Client: The target is a trypsin from Arsenophonus, possibly just one domain of it, and the binder is a 63-residue minibinder.

Target sequence: MINKYISNGTRAEPGEFPFFCALCLSDSADIDRHRCGSVLINKRWVLSAAHCIENIDIAKLNVYVGMEHYNPGAIYQDKVKIKRIICHPYWRNPPSDLDVICPPPFNVPYDIALLELARETISNDFASINGINKHLNLPEGTEVTAIGMGDTELGKTSEYLRKTIISLANPKQCIEVPEGYPPTCHKPALHICAIGNNTATEGGDSGSPLLANDGNNTVVGLVSRTIMQSMEFTRVSYYSDWILKNINK

Starting binder: PTYFEELRFAKRLAKAIEEGATKEEIEEVIRESGISPDWYINLVRKYDEEKLRKFAEFLRAMR

Modelled complex:
């Protein structure tokens, strides 16, 4: 039987996404607990969602580089501590000219963070980032791949990396909601909207990459949140200058 | 508050509505949270029972 993980996804093939990193919390038990996904962008830097790491003691985080499988027989390339975290400066502090009227938890602009590893990872399997390594413009209806190790349709954190095919959607599907619901604060310049066919990102998929089907698995987005079947991703190409500025210091 | 704390508030608010709490009880949940209380209280006061129930469904669907 094929196990389906991300709501109704499939297991990633071995080595398919070697740039995927799991962010895990260490606690008093000997077993690290999955928190979020992330992507390796070079020897010292990992990209994830700001909401994954706000107010966390970085000493309690571990980065599992090239994560494919949790116990038993965990499969990953490297395990590294974090030296420091850089949340986007507008996370929780948006610029005054951004008309943001939605209350929490509906308001998640600038949901992006850089994590500096405590040492160089042994991995050389870096992600291609849209707006940096590639410059893609993907129209509505384009099929893309979401990956992650978050909760499954069975309500449990996945034991292995999963993937699913979703479609880029008209921003209205993330801005406009059914009558009786408050509007979302989806900002098309800052976010990507996508929909699945009985498949979606789930809790714990936050910070995981959205990948173009361009032959390079170019990262176009990071999981920010999901409401029903409407998925919102941070649009990484908007942040390319901020990323480059911080990783080249 | 962290995003996870805000999400927990949304789930608690949804639960109160689904369990048939009075508007006064719902407003107390909002005030205790401190999360955008004016916005949420104004919404609760505007919404009829049907809209509140749909709002609760929406809140529970967030991830």
């Amino acid at each position: 039987m094929i196990n389906k993980y991300i709501s109704n996804g499939t297991r990633a093939e071995p080595g398919e996404f070697p740039f995927f990193c799991a962010l895990c919390l260490s606690d008093s038990a000997d077993i690290d607990r999955h928190r979020c996904g992330s992507v390796l962008i070079n020897k010292r830097w990992v990209l994830s969602a700001a909401h994954c790491i706000e107010n966390i003691d970085i000493a309690k985080l571990n980065v599992y580089v090239g994560m494919e499988h949790y116990n038993p027989g965990a499969i990953y390339q490297d395990k590294v501590k974090i030296k420091r975290i850089i949340c986007h400066p507008y996370w929780r502090n948006p610029p005054s000219d951004l008309d943001v009227i939605c209350p929490p938890p509906f308001n998640v602009p600038y949901d992006i963070a850089l994590l500096e590893l405590a040492r160089e990872t042994i991995s050389n399997d870096f992600a291609s980032i849209n707006g940096i390594n590639k410059h893609l413009n993907l129209p509505e209806g384009t099929e893309v791949t979401a990956i992650g190790m978050g909760d499954t349709e069975l309500g449990k954190t996945s034991e292995y990396l999963r993937k699913t095919i979703i479609s880029l959607a008209n921003p209205k599907q993330c801005i406009e909601v059914p009558e009786g619901y408050p509007p979302t604060c989806h900002k098309p310049a800052l976010h990507i909207c996508a929909i699945g066919n009985n498949t979606a990102t789930e809790g714990g998929d936050s910070g995981s990459p959205l990948l173009a089907n361009d032959g390079n698995n170019t990262v176009v987005g990071l999981v920010s949140r999901t409401i029903m079947q409407s998925m919102e991703f941070t649009r990484v190409s908007y942040y390319s200058d901020w990323i480059l500025k911080n990783i080249n210091k | 508050p962290t995003y996870f704390e805000e999400l927990r508030f949304a789930k608690r608010l949804a639960k109160a509505i689904e369990e048939g709490a009075t508007k006064e009880e719902i407003e107390e949940v909002i005030r205790e949270s401190g999360i955008s209380p004016d916005w949420y209280i104004n919404l609760v006061r505007k919404y009829d029972e049907e809209k509140l129930r749909k709002f609760a469904e929406f809140l529970r669907a967030m991830r």

What is the site like?

Consultant: Mostly loops. The target offers a proline-rich stretch from P103 to F106, a loop from E179 to P183, a strand and loop from R225 to M228, and a patch around H51, E54 and R92. All structures and binding effects here, however plausible, are computed rather than measured.

Client: Each mutant builds on the incumbent, the best design so far. With T2N, would the binder hold the target more firmly?

Consultant: No, less firmly, the prediction says. T2, in the binder's opening loop, rests against target E54 and N55, whereas asparagine reaches only E54. Threonine's branched shape may fit better.

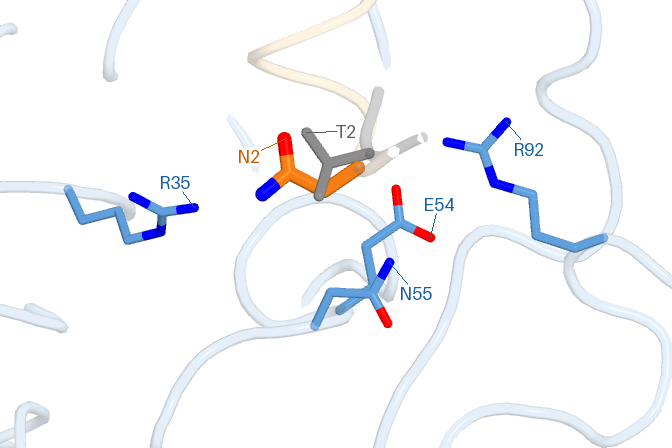
T2N beside target R35, E54, N55 and R92, with the old side chain gray, the new one orange and target residues blue. Only one of the repeated predictions is pictured each time, with dashes for its possible hydrogen bonds; a bond that most other predictions lack is treated as absent in the text.

Client: How would F55Y change engagement with the target?

Consultant: It sharply weakens predicted engagement. F55, in binder helix 4, lies against target F106 and P182, and the mutant has no reliable modelled placement. This nonpolar spot probably lacks room or a partner for the hydroxyl.

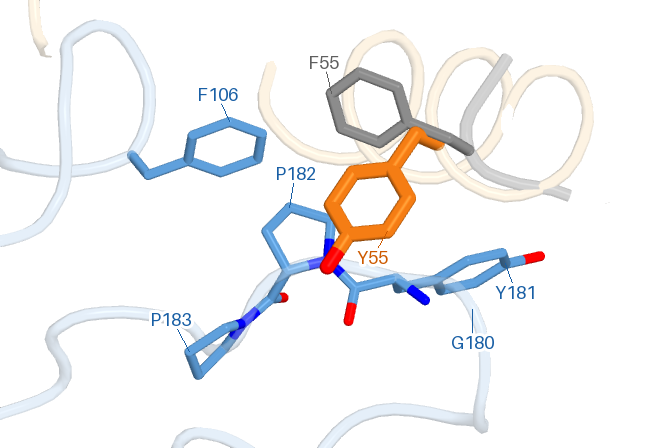
F55Y laid onto the earlier design's pose, near target F106, Y181 and P182.

Client: How does K51L with F55R look for binding?

Consultant: Very poor; predicted binding deteriorates greatly, and the placement is again uncertain. In helix 4, K51 only grazes target E179 and G180, while arginine puts a charge where F55 meets target F106 and P182. That would fit a dislike of polar groups at 55, but the two replacements can't be separated.

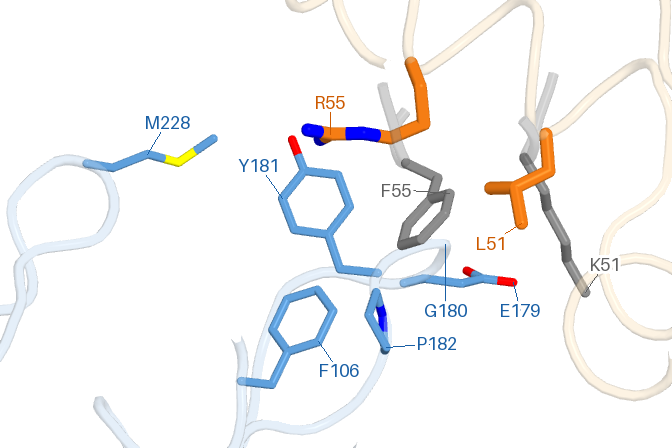
F55R and K51L laid onto the earlier design's pose, near target F106, E179, Y181 and P182.

Client: Would L7Q help or hurt the interaction?

Consultant: It is predicted to hurt. Leucine and glutamine alike merely brush target P105 from helix 1, while binder R63 shifts its packing from target E202 to T226. The contacts don't explain the loss well; leucine may support the binder's own fold.

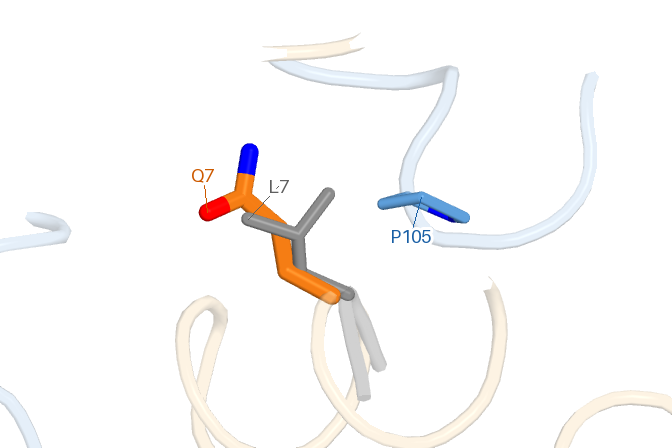
L7Q beside target P105.

Client: Weaker or stronger: the binder with S36A and W39Y?

Consultant: Stronger, as modelled, so this mutant becomes the incumbent. Loop position 36 skims target P103 and P104 either way, and in helix 3 tyrosine keeps tryptophan's contacts with target P103 and P182.

The differences lie nearby. Binder L43 now meets target P182, and binder K51 lies along target Y181 and hydrogen-bonds to the E179 backbone. Binder Y40, K54 and F58 lose packing with target F106, Y181 and P182 respectively. A smaller ring may let the helices settle differently, though neither replacement can be credited alone.

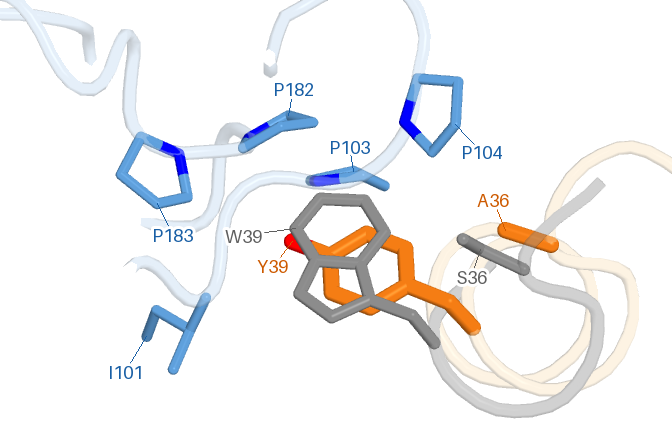
W39Y and S36A near target P103, P104 and P182.

Client: Would M62F give a firmer hold?

Consultant: No, a looser one is expected. M62, in the binder's closing loop, touches target P105 and F106. Phenylalanine keeps F106 but trades P105 for I227. Binder F58 regains target P182, while binder R63 loses its packing with target E202. A rigid ring may fit less comfortably than flexible methionine.

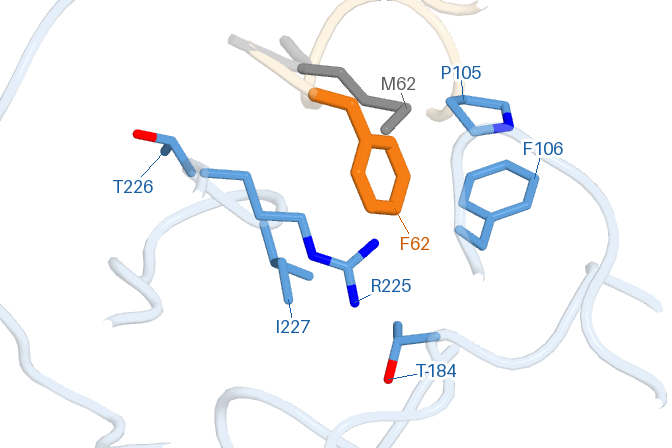
M62F among target P105, F106, R225 and I227.

Client: What would D48S with A61S do to engagement?

Consultant: They strengthen predicted engagement, and both carry forward. Loop position 48 has no lasting target contact either way. In helix 4, A61 only skims target T226 and M228, whereas serine sits against M228 and hydrogen-bonds to its backbone. Binder R63 also bonds to that backbone, and binder M62 and Y47 gain packing with target I227 and G180 respectively, though binder K54 loses a backbone bond to target Y181. Serine's new bond is a plausible cause, but D48S may contribute.

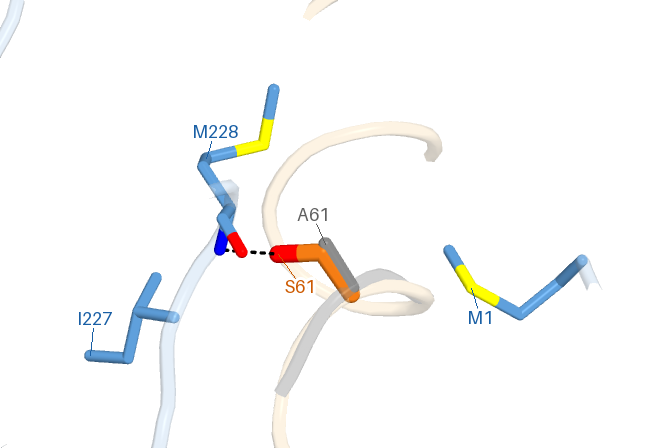
A61S beside target I227 and M228.

Client: How does P1M look?

Consultant: Poor; computed binding deteriorates. The backbone of binder P1 hydrogen-bonds to target R92, but methionine leaves only glancing contact with R92 and E54. Proline's rigidity may keep the chain's tip positioned for that bond.

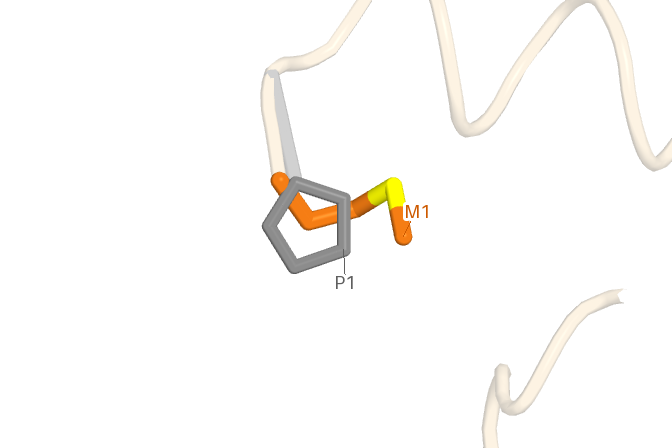
P1M, with no target residue close enough to be drawn.

Client: Would K51I help or hurt?

Consultant: Hurt, by prediction. The incumbent's K51 runs along target Y181 and bonds to the E179 backbone. Isoleucine, shorter and without an amine, makes only faint contact with target G180 and Y181. Both reach and polarity seem useful here, which would also fit the earlier mutant containing K51L.

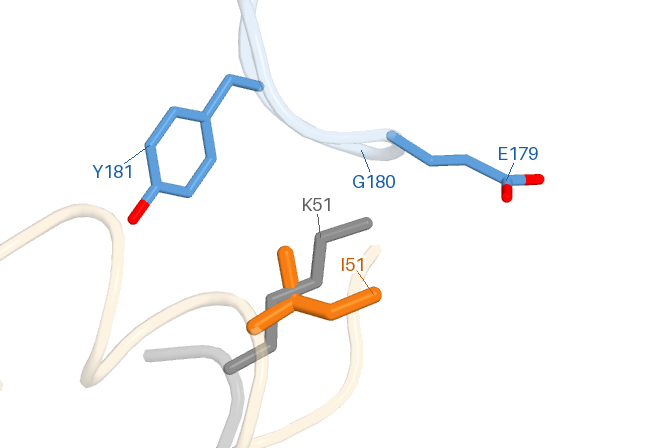
K51I near target E179, G180 and Y181.

Client: Weaker or stronger with Y3W and A10F?

Consultant: Weaker, in the prediction. Both sit in helix 1. Y3 touches target H51, P105 and V108, with a backbone hydrogen bond to E54. Tryptophan keeps H51 and the bond but exchanges the others for W91, S224 and R225. Phenylalanine at 10 presses against target P105 and F106, where alanine only grazes P105.

Meanwhile binder P1, Y40 and Y47 lose their bond with target R92 and packing with P103 and G180, respectively. The added bulk may shift the binder, though either replacement could be responsible.

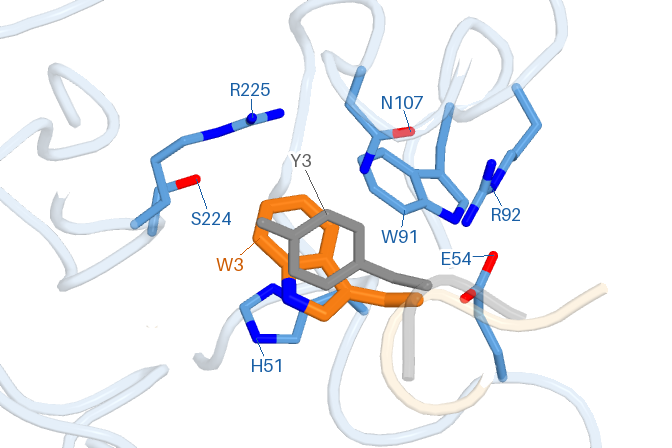
Y3W among target H51, E54, W91, S224 and R225.

Client: Would the binder hold on more firmly with F4P?

Consultant: No, less firmly, as modelled. F4, in helix 1, lies against target R35 and H51. Proline scarcely reaches them, and binder Y47 also loses its packing with target G180. Losing the ring's broad surface is the likely cost, and proline may disturb the helix.

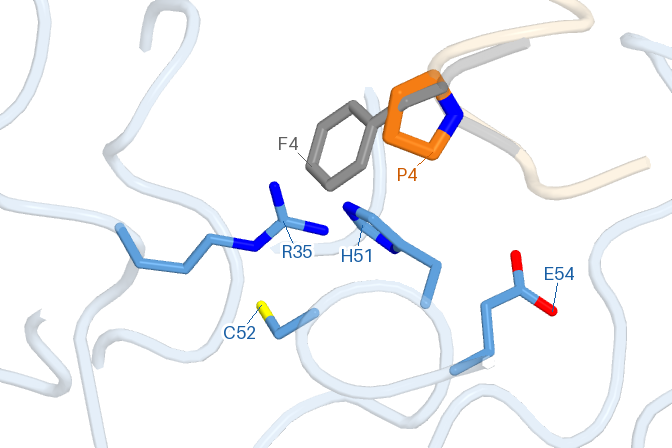
F4P near target R35, H51, C52 and E54.

Client: How would L43T change engagement?

Consultant: It weakens predicted engagement. L43 reaches target P182 from helix 3; the shorter, more polar threonine makes no consistent contact. Binder K51 loses its hold on target E179 and Y181, and binder F55 its packing with Y181. New contacts from binder K54 to target Y181 and binder E57 to target M228 apparently don't compensate. Leucine seems to help seat this whole target loop.

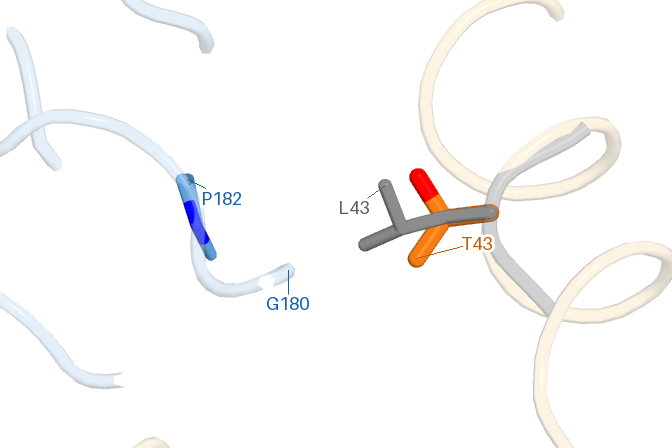
L43T near target G180 and P182.

Client: How does Y47F look for binding?

Consultant: Promising: predicted binding improves, making this the incumbent. Y47, in a binder loop, touches target G180 and hydrogen-bonds to its backbone. Phenylalanine gives up the bond but contacts both G180 and Y181, and binder E57 gains contact with target M228. Closer nonpolar packing may be worth more than a bond that water could equally supply.

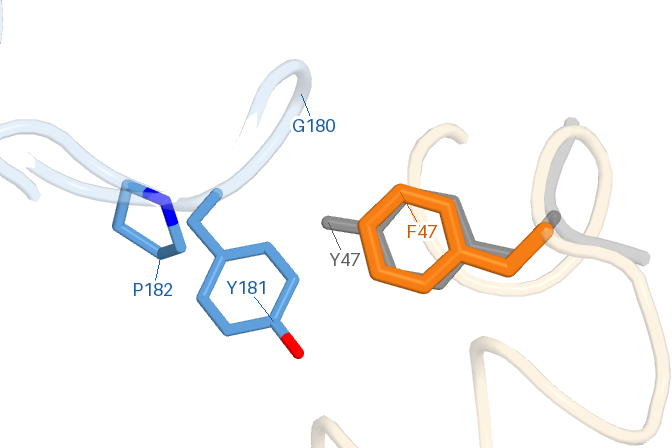
Y47F beside target G180, Y181 and P182.

Client: Would M62Y help or hurt?

Consultant: It is predicted to hurt badly. Tyrosine keeps methionine's current contacts with target P105, F106 and I227, adds R225 and bonds to the P105 backbone. Yet binder Y3, E57 and L59 lose packing with target P105, M228 and F106 respectively. As with M62F, a ring may be too bulky or stiff here, gaining local contacts at other residues' expense.

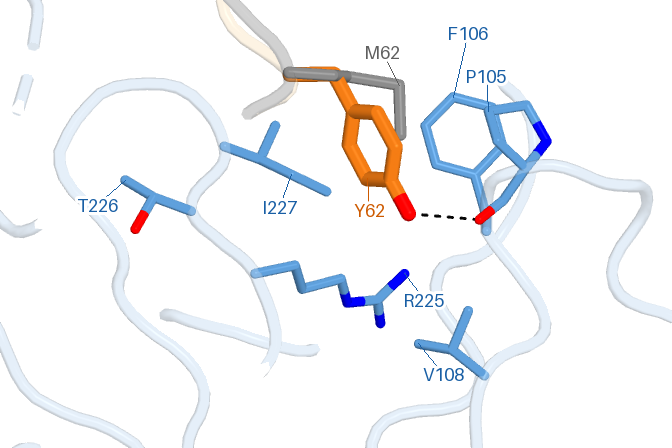
M62Y among target P105, F106, R225 and I227.

Client: Weaker or stronger with Y39D?

Consultant: Much weaker, by prediction. Binder Y39 spans target P103 and P182, while aspartate reaches only P103. Binder K51 also loses its packing with target Y181, although binder F58 picks up target P178. Aromatic rings stack well against prolines, and a short, charged side chain is probably a poor substitute.

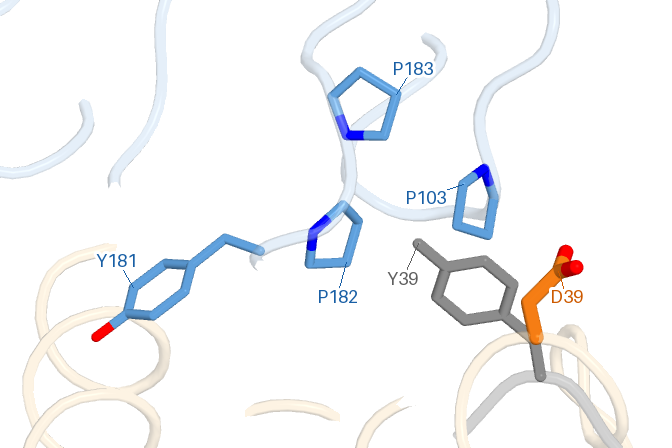
Y39D near target P103, Y181 and P182.

Client: Which design comes out best overall?

Consultant: The one carrying S36A, W39Y, Y47F, D48S and A61S. Its predicted binding is far better than the start's, and its interface is modelled with confidence.

Final binder: PTYFEELRFAKRLAKAIEEGATKEEIEEVIRESGIAPDYYINLVRKFSEEKLRKFAEFLRSMR

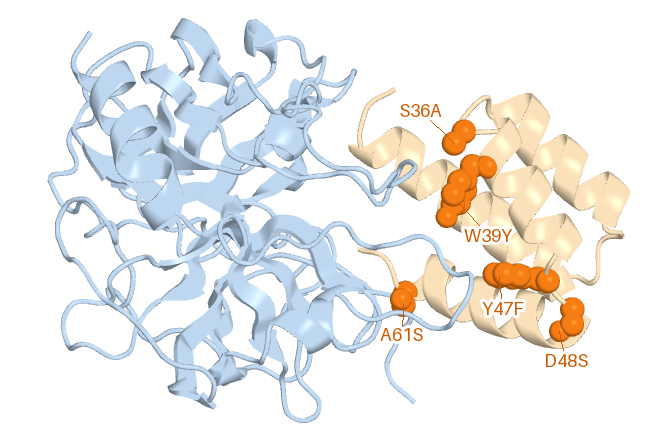
The whole final complex, with the target pale blue, the binder pale orange and side chains that differ from the start as orange spheres.

Client: So what does this target want from a binder?

Consultant: The predictions favor aromatic and nonpolar side chains against its proline-rich loops: on the binder, tyrosine at 39, leucine at 43, phenylalanine at 47 and 55, and flexible methionine at 62. Binder Y40, F58 and L59 also line this surface, though they are untested.

Around it, they favor polar groups that reach the target's backbone: binder K51 to E179 and, with less certain credit, binder S61 to M228. At the binder's start, they favor keeping P1, T2, Y3 and F4 against the target's H51 patch, along with L7. Binder E6 and R63, also untested, form salt bridges with target R92 and E202.

They disfavor polar groups at binder position 55, charge at 39, rings at 62, shorter side chains at 4, 43 and 51, and extra bulk at 3 and 10 together. A new hydrogen bond or contact appears worthwhile only when the surrounding fit survives.